# Fitting an antibody Fv to a Bacteroidota cupin

The site on this target, a cupin from Bacteroidota, posed a problem of mixed chemistry. Hydrophobic side chains on its strands and loops lay among lysines, arginine and acidic residues, so a binder had to cover nonpolar surface while accommodating charges that are costly to take out of water. All structures and binding effects described here were predicted by computation, and none was measured in a laboratory.

Target sequence: MSKEKEPTQEVEYQKSKVFIVVEIIEYIPNSVLIKTIIKKSTGNVSAVSFDTGETLMEKISPFDTFIQVIDGKAEVLINDVSNHLDTGQSIIIPAHSRNTIKANVRFKMISTIIKSGYEEVS

Starting Fv: VH: EVQLVQSGAEVKKPGESLKISCKGSGYTFTKYPIGWVRQMPGKGLEWMGIIFIGPSSTRYSPSFQGQVTISADKSITTAYLQWSSLKASDTAMYYCARFGDGSPYLYWGQGTLVTVSS VL: DIVMTQTPLSSPVTLGQPASISCRSSQSLEDLGGDDLLSWLQQRPGQPPRLLIYDASKRLSGVPDRFSGSGAGTDFTLKISRVEAEDVGVYYCMQSEAIPYTFGGGTKVEIK

Numbering runs sequentially along each chain and follows no antibody scheme. Binder residues are labelled heavy or light, and all others belong to the target. Each round tested one or more replacements on the incumbent, the best design up to that point.

## Light-chain loops around target Lys39 and Lys115

Round 1 combined light Gly34Leu and light Asp35Leu in CDR-L1, and predicted binding was weaker than for the starting design. Light Gly34 had made a backbone hydrogen bond to Lys39, while light Asp35 had formed salt bridges with Lys39 and Lys115. In a shifted pose, light Leu34 lay against Asn44, Ser111 and Ile113, its backbone bonding to Asn44 and Lys115. Light Leu35 met Pro62, Phe63, Ile113 and Lys115.

The added packing, even with new salt bridges elsewhere, apparently did not repay the removal of an acid from between the lysines, although this round could not separate the replacements. The starting design remained the incumbent.

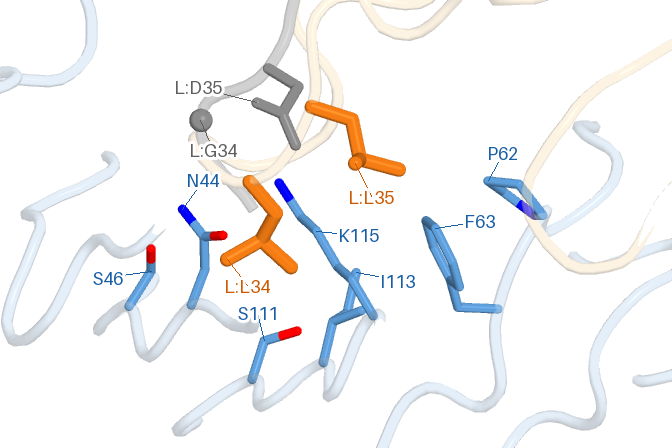
Light Gly34Leu and Asp35Leu, with old side chains in gray, new ones in orange, and target residues including Asn44, Phe63, Ile113 and Lys115 in blue. Throughout, dashed lines are the polar contacts of just the one model drawn; a bond that most other predictions lack is treated as absent in the text.

Round 2 tried light Asp55Ser in CDR-L2, which left computed binding about the same. The aspartate had only grazed Lys115, and the serine had no lasting contact with the target. The backbone of light Gly33 gained a hydrogen bond to Asn44. An acid at the edge of the lysine's reach seemed to contribute little, and the replacement was not kept.

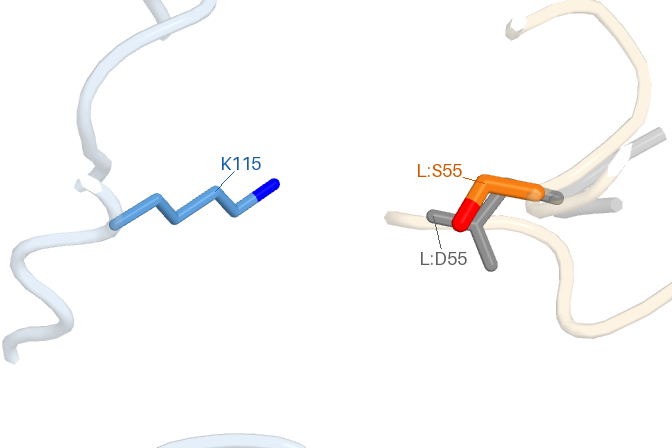
Light Asp55Ser, shown with target Lys115.

## The surface around target Ile60, His96 and Arg98

In round 3, light Tyr101Phe in CDR-L3 gave a predicted gain and became the incumbent. Both rings packed against Ile60, the chemical difference being the tyrosine hydroxyl. A less polar side chain plausibly suited this aliphatic neighbour, since burying a hydroxyl without a partner carries a cost. Heavy Phe52 also picked up contacts with His96 and Ser97, though their contribution was unclear.

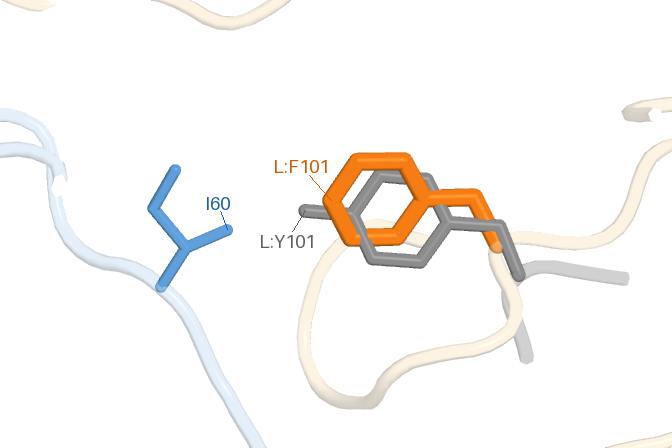
Light Tyr101Phe, shown with target Ile60.

Round 4 paired heavy Ser57Phe in CDR-H2 with light Leu60Lys in CDR-L2, and the design underperformed in silico. Heavy Ser57 had hydrogen-bonded to Arg98, whereas the phenylalanine rested against Asp80 and Arg98 without that bond. Neither residue at light position 60 held a steady contact. The likelier cause was therefore the exchange of a small polar group for a bulky ring beside charged residues, but it was not tested alone. Both replacements were dropped.

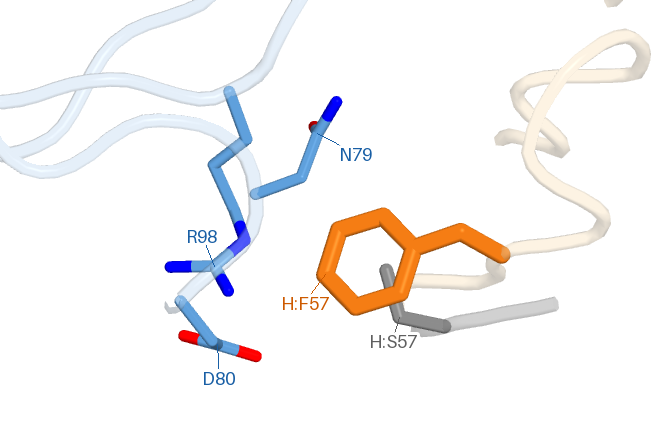
Heavy Ser57Phe, shown with target Asn79, Asp80 and Arg98.

Heavy Tyr32Phe in CDR-H1, the replacement in round 5, made no appreciable difference to predicted binding. Either ring lay against His96, suggesting that the hydroxyl was neither needed nor harmful. Heavy Phe52 lost its contacts with His96 and Ser97 at no evident cost, which argued against them as the source of the earlier gain. The incumbent kept its tyrosine.

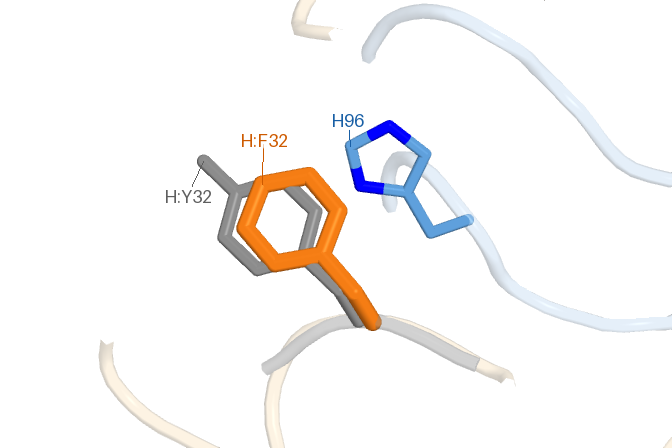
Heavy Tyr32Phe, shown with target His96.

## CDR-H3 and the neighbouring light-chain loops

Round 6 introduced heavy Asp101His in CDR-H3 and light Ser96Leu in CDR-L3, and computed binding stayed level. Heavy Asp101 had brushed Pro62 and Phe63, while the histidine packed against Phe63 and hydrogen-bonded to the side chain and backbone of Ser116. Light position 96 scarcely reached Ile60 as either residue, and heavy Phe52 lost touch with His96. The contacts did not explain why the new bonds brought no benefit. Neither replacement was retained.

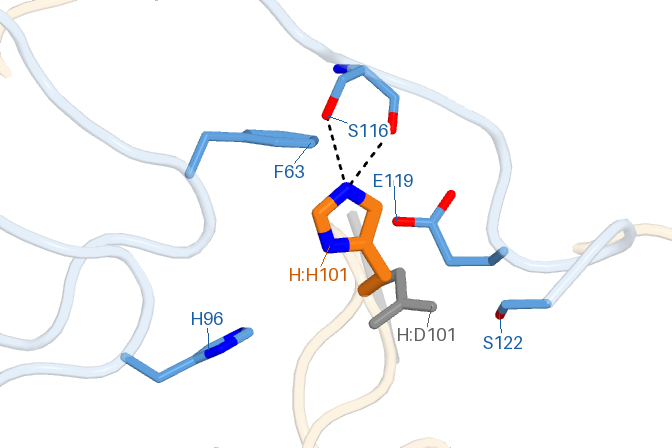
Heavy Asp101His, shown with target residues including Phe63, Ser116 and Glu119.

Round 7 tested light Asp35Tyr in CDR-L1, and computed binding went down. The salt bridges with Lys39 and Lys115 gave way to packing against those lysines and Asn44, plus hydrogen bonds to the backbones of Lys40 and Gly43. Heavy Phe52 again left His96 and Ser97. This single replacement isolated light position 35, and suggested that a negative charge between the lysines was worth more than a large neutral side chain with many contacts. The aspartate stayed.

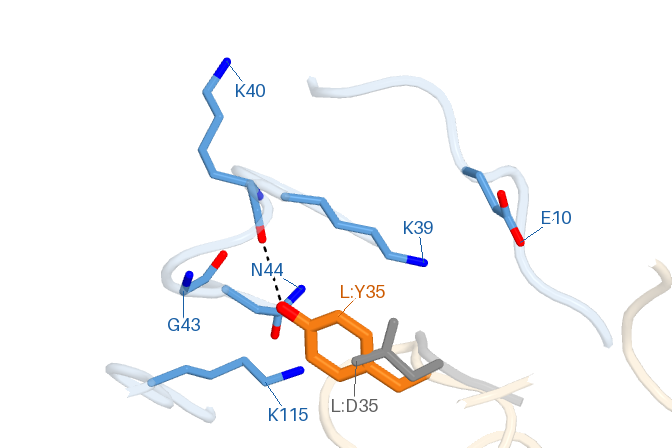
Light Asp35Tyr, shown with target residues including Lys39, Lys40, Gly43, Asn44 and Lys115.

With light Gly33Ala in CDR-L1 and light Phe101Met in CDR-L3, round 8 roughly matched the incumbent in silico. The alanine preserved the glycine's backbone hydrogen bond to Lys39, but the methionine only skimmed Ile60, where the ring had packed. Light Leu32 lost its backbone bond to Ser46, and heavy Phe52 its contacts with His96 and Ser97. Tolerance of methionine fitted the idea that low polarity mattered more than a ring at light position 101, although the replacements could have offset each other. Neither was carried forward.

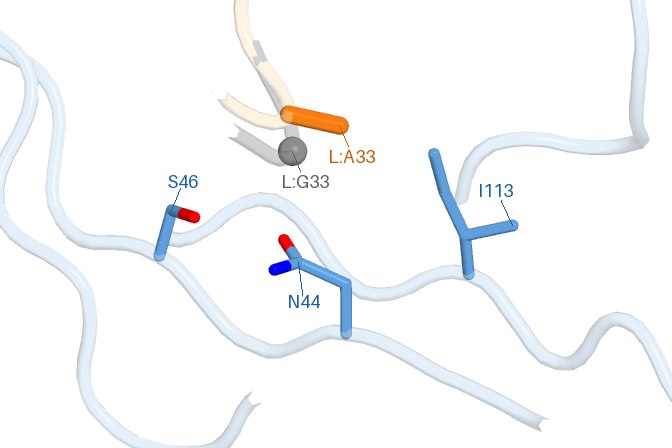
Light Gly33Ala, shown with target Asn44, Ser46 and Ile113.

Round 9 placed heavy Phe99Trp and heavy Gly102Asn together in CDR-H3, and predicted binding was essentially unchanged. The tryptophan kept the phenylalanine's contact with Ile60 and extended to Pro62. Where the glycine had hardly met Pro62 and Phe63, the asparagine packed against Phe63 and Glu119 and hydrogen-bonded to the backbones of Ser116, Gly117 and Tyr118. Its own backbone bonded to Glu119.

Heavy Ser103 and heavy Leu106 also engaged Glu119, but that acid now sat close to heavy Asp101. Charge repulsion and the cost of stripping water from polar groups may have cancelled the new bonds. The incumbent stood.

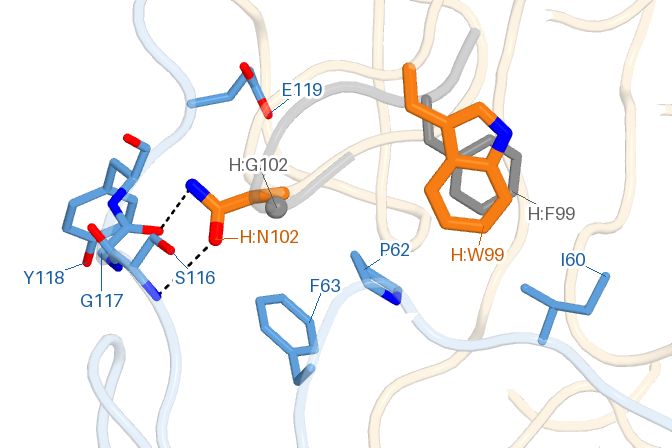
Heavy Gly102Asn and Phe99Trp, shown with target Ile60, Pro62, Phe63 and Ser116 through Glu119.

In round 10, light Gly34Pro and light Asp35Asn in CDR-L1 produced a large predicted loss. The proline leaned on Lys39 and Asn44 but lacked the glycine's backbone hydrogen bond to Lys39. The asparagine offered a hydrogen bond to Lys115 in place of the aspartate's salt bridges. The bond from light Leu32 to Ser46 disappeared, as did the contacts of heavy Phe52 with His96 and Ser97.

Since asparagine is close to aspartate in size, the result again pointed to charge. Proline's restricted backbone may have added to the damage, but its share was unknown. The pair was discarded.

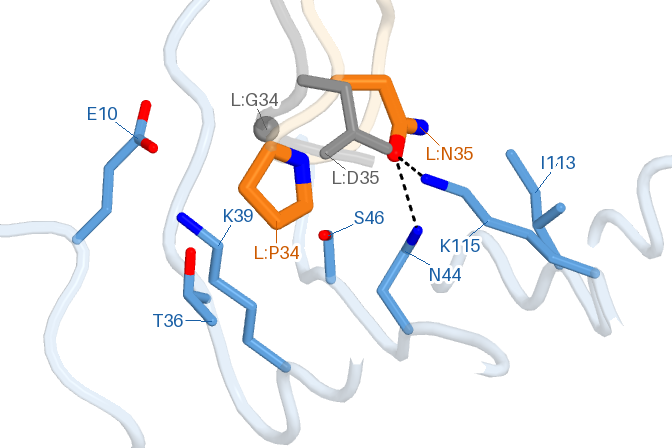
Light Gly34Pro and Asp35Asn, shown with target residues including Lys39, Asn44, Ser46 and Lys115.

## CDR-L3 along target Glu58

Predicted binding was weaker in round 11, which made light Ile99Tyr in CDR-L3. The isoleucine had shared a backbone-to-backbone hydrogen bond with Glu58 and packed against Glu58, Lys59 and Arg98. The tyrosine packed only against Ile60, and the pose moved. Heavy Arg59 lost its salt bridge to Asp80 and its packing against Arg98, while light Ile2 came away from Met57. The larger ring probably could not fit the isoleucine's space, disturbing contacts on both chains. The isoleucine was kept.

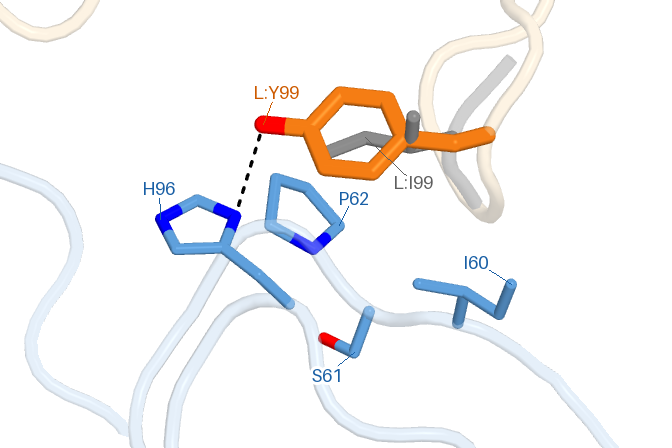
Light Ile99Tyr, with the old binder superimposed on the new pose, shown with target Ile60, Ser61, Pro62 and His96.

## The target's terminal segments

Round 12 shortened a CDR-L1 side chain with light Glu30Asp, for neither a predicted gain nor a loss. The glutamate had hydrogen-bonded through its backbone to Lys5 and through its side chain to the backbone of Thr8. The aspartate made only glancing contact with Lys3 and Ile34. As the pose shifted, light Asp31 gained a salt bridge to Lys59, while light Leu32 left Val48 and heavy Phe52 left His96 and Ser97. These changes may have balanced, and the replacement was not adopted.

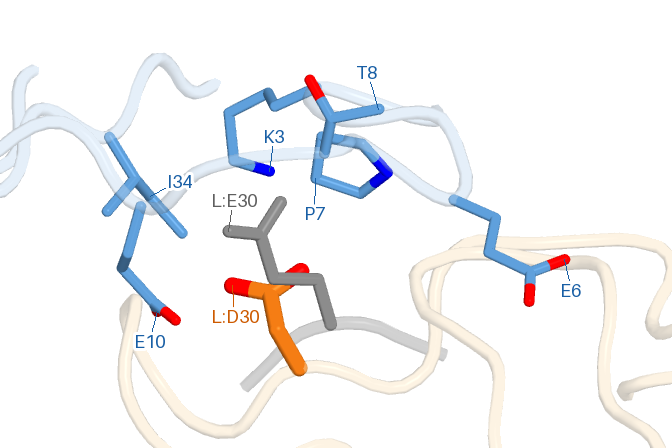
Light Glu30Asp, shown with target residues including Lys3, Thr8, Glu10 and Ile34.

Light Leu60Ser in CDR-L2 followed in round 13, and computed binding held steady. Neither side chain engaged the target consistently, which probably explained the indifference. Elsewhere, light Glu30 gained packing against Pro7, and heavy Phe52 lost His96 and Ser97. The leucine remained.

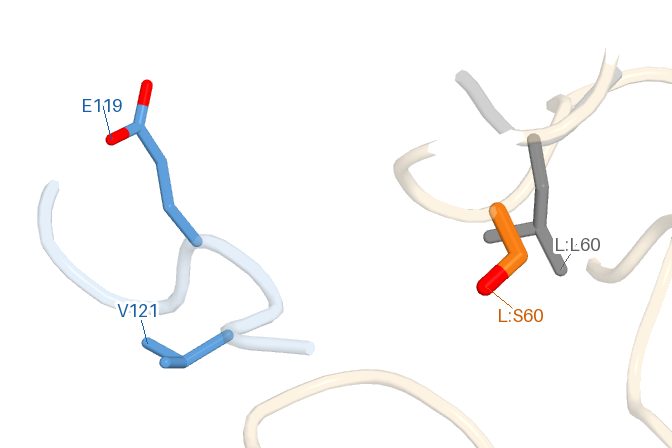
Light Leu60Ser, shown with target Glu119 and Val121.

Round 14 combined heavy Gly102Ala in CDR-H3 with light Glu30Gln in CDR-L1, and the design outperformed the incumbent in silico. In place of the glycine's faint contact with Pro62 and Phe63, the alanine packed against Phe63, Tyr118 and Glu119. Its backbone hydrogen-bonded to Glu119, as did heavy Ser103, while heavy Phe52 lost Ser97. The glutamine kept the glutamate's bonds to Lys5 and the Thr8 backbone and added a bond to the Thr8 side chain.

A methyl group may have supplied packing without asparagine's polar burden, and a neutral amide may have eased repulsion near Glu10. Neither replacement was tested alone, so the credit belonged to the pair, and both were kept.

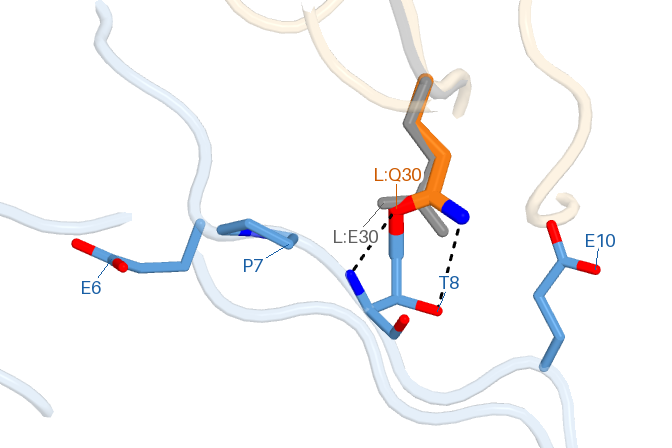
Light Glu30Gln, shown with target Glu6, Pro7, Thr8 and Glu10.

## The whole interface

The best design came from round 14 and carried light Tyr101Phe, light Glu30Gln and heavy Gly102Ala. Its predicted binding was far stronger than that of the starting Fv, and its interface was modelled with confidence.

Final Fv: VH: EVQLVQSGAEVKKPGESLKISCKGSGYTFTKYPIGWVRQMPGKGLEWMGIIFIGPSSTRYSPSFQGQVTISADKSITTAYLQWSSLKASDTAMYYCARFGDASPYLYWGQGTLVTVSS VL: DIVMTQTPLSSPVTLGQPASISCRSSQSLQDLGGDDLLSWLQQRPGQPPRLLIYDASKRLSGVPDRFSGSGAGTDFTLKISRVEAEDVGVYYCMQSEAIPFTFGGGTKVEIK

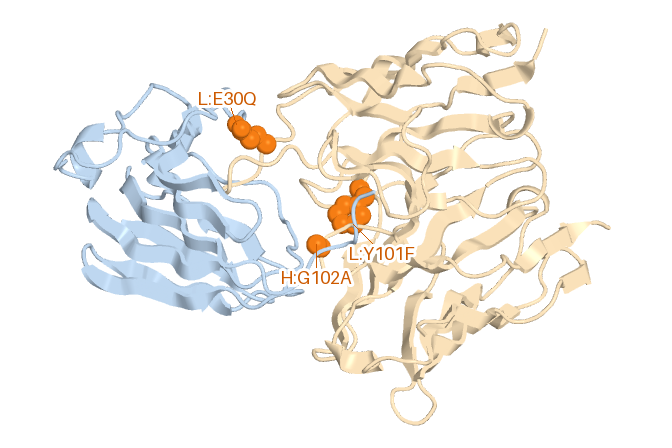
The whole final complex, with the target in pale blue, the binder in pale orange and the side chains that differ from the start as orange spheres.

For this target, the predictions favored an acid at light position 35, between Lys39 and Lys115, and isoleucine at light position 99, with its backbone paired to Glu58. Beside Ile60 they favored a nonpolar side chain such as phenylalanine at light position 101. Alanine at heavy position 102 and glutamine at light position 30 were favored together, facing the target's C-terminal and N-terminal segments respectively.

Aromatic rings at heavy positions 32, 52 and 99 covered the surface around Ile60, His96 and Arg98. Light Leu32 packed against Val48 and Met109, and heavy Arg59 formed salt bridges with Glu58 and Asp80, although neither binder residue was varied.

The predictions argued against neutralizing light Asp35 or putting a bulky ring at light position 99. Less certainly, because the evidence came from paired replacements, they also favored keeping light Gly34 and a small hydrogen-bonding residue at heavy position 57. Extra contacts alone were a poor guide: the predicted gains came from small changes that left light Asp35's salt bridges and light Ile99's backbone pairing intact.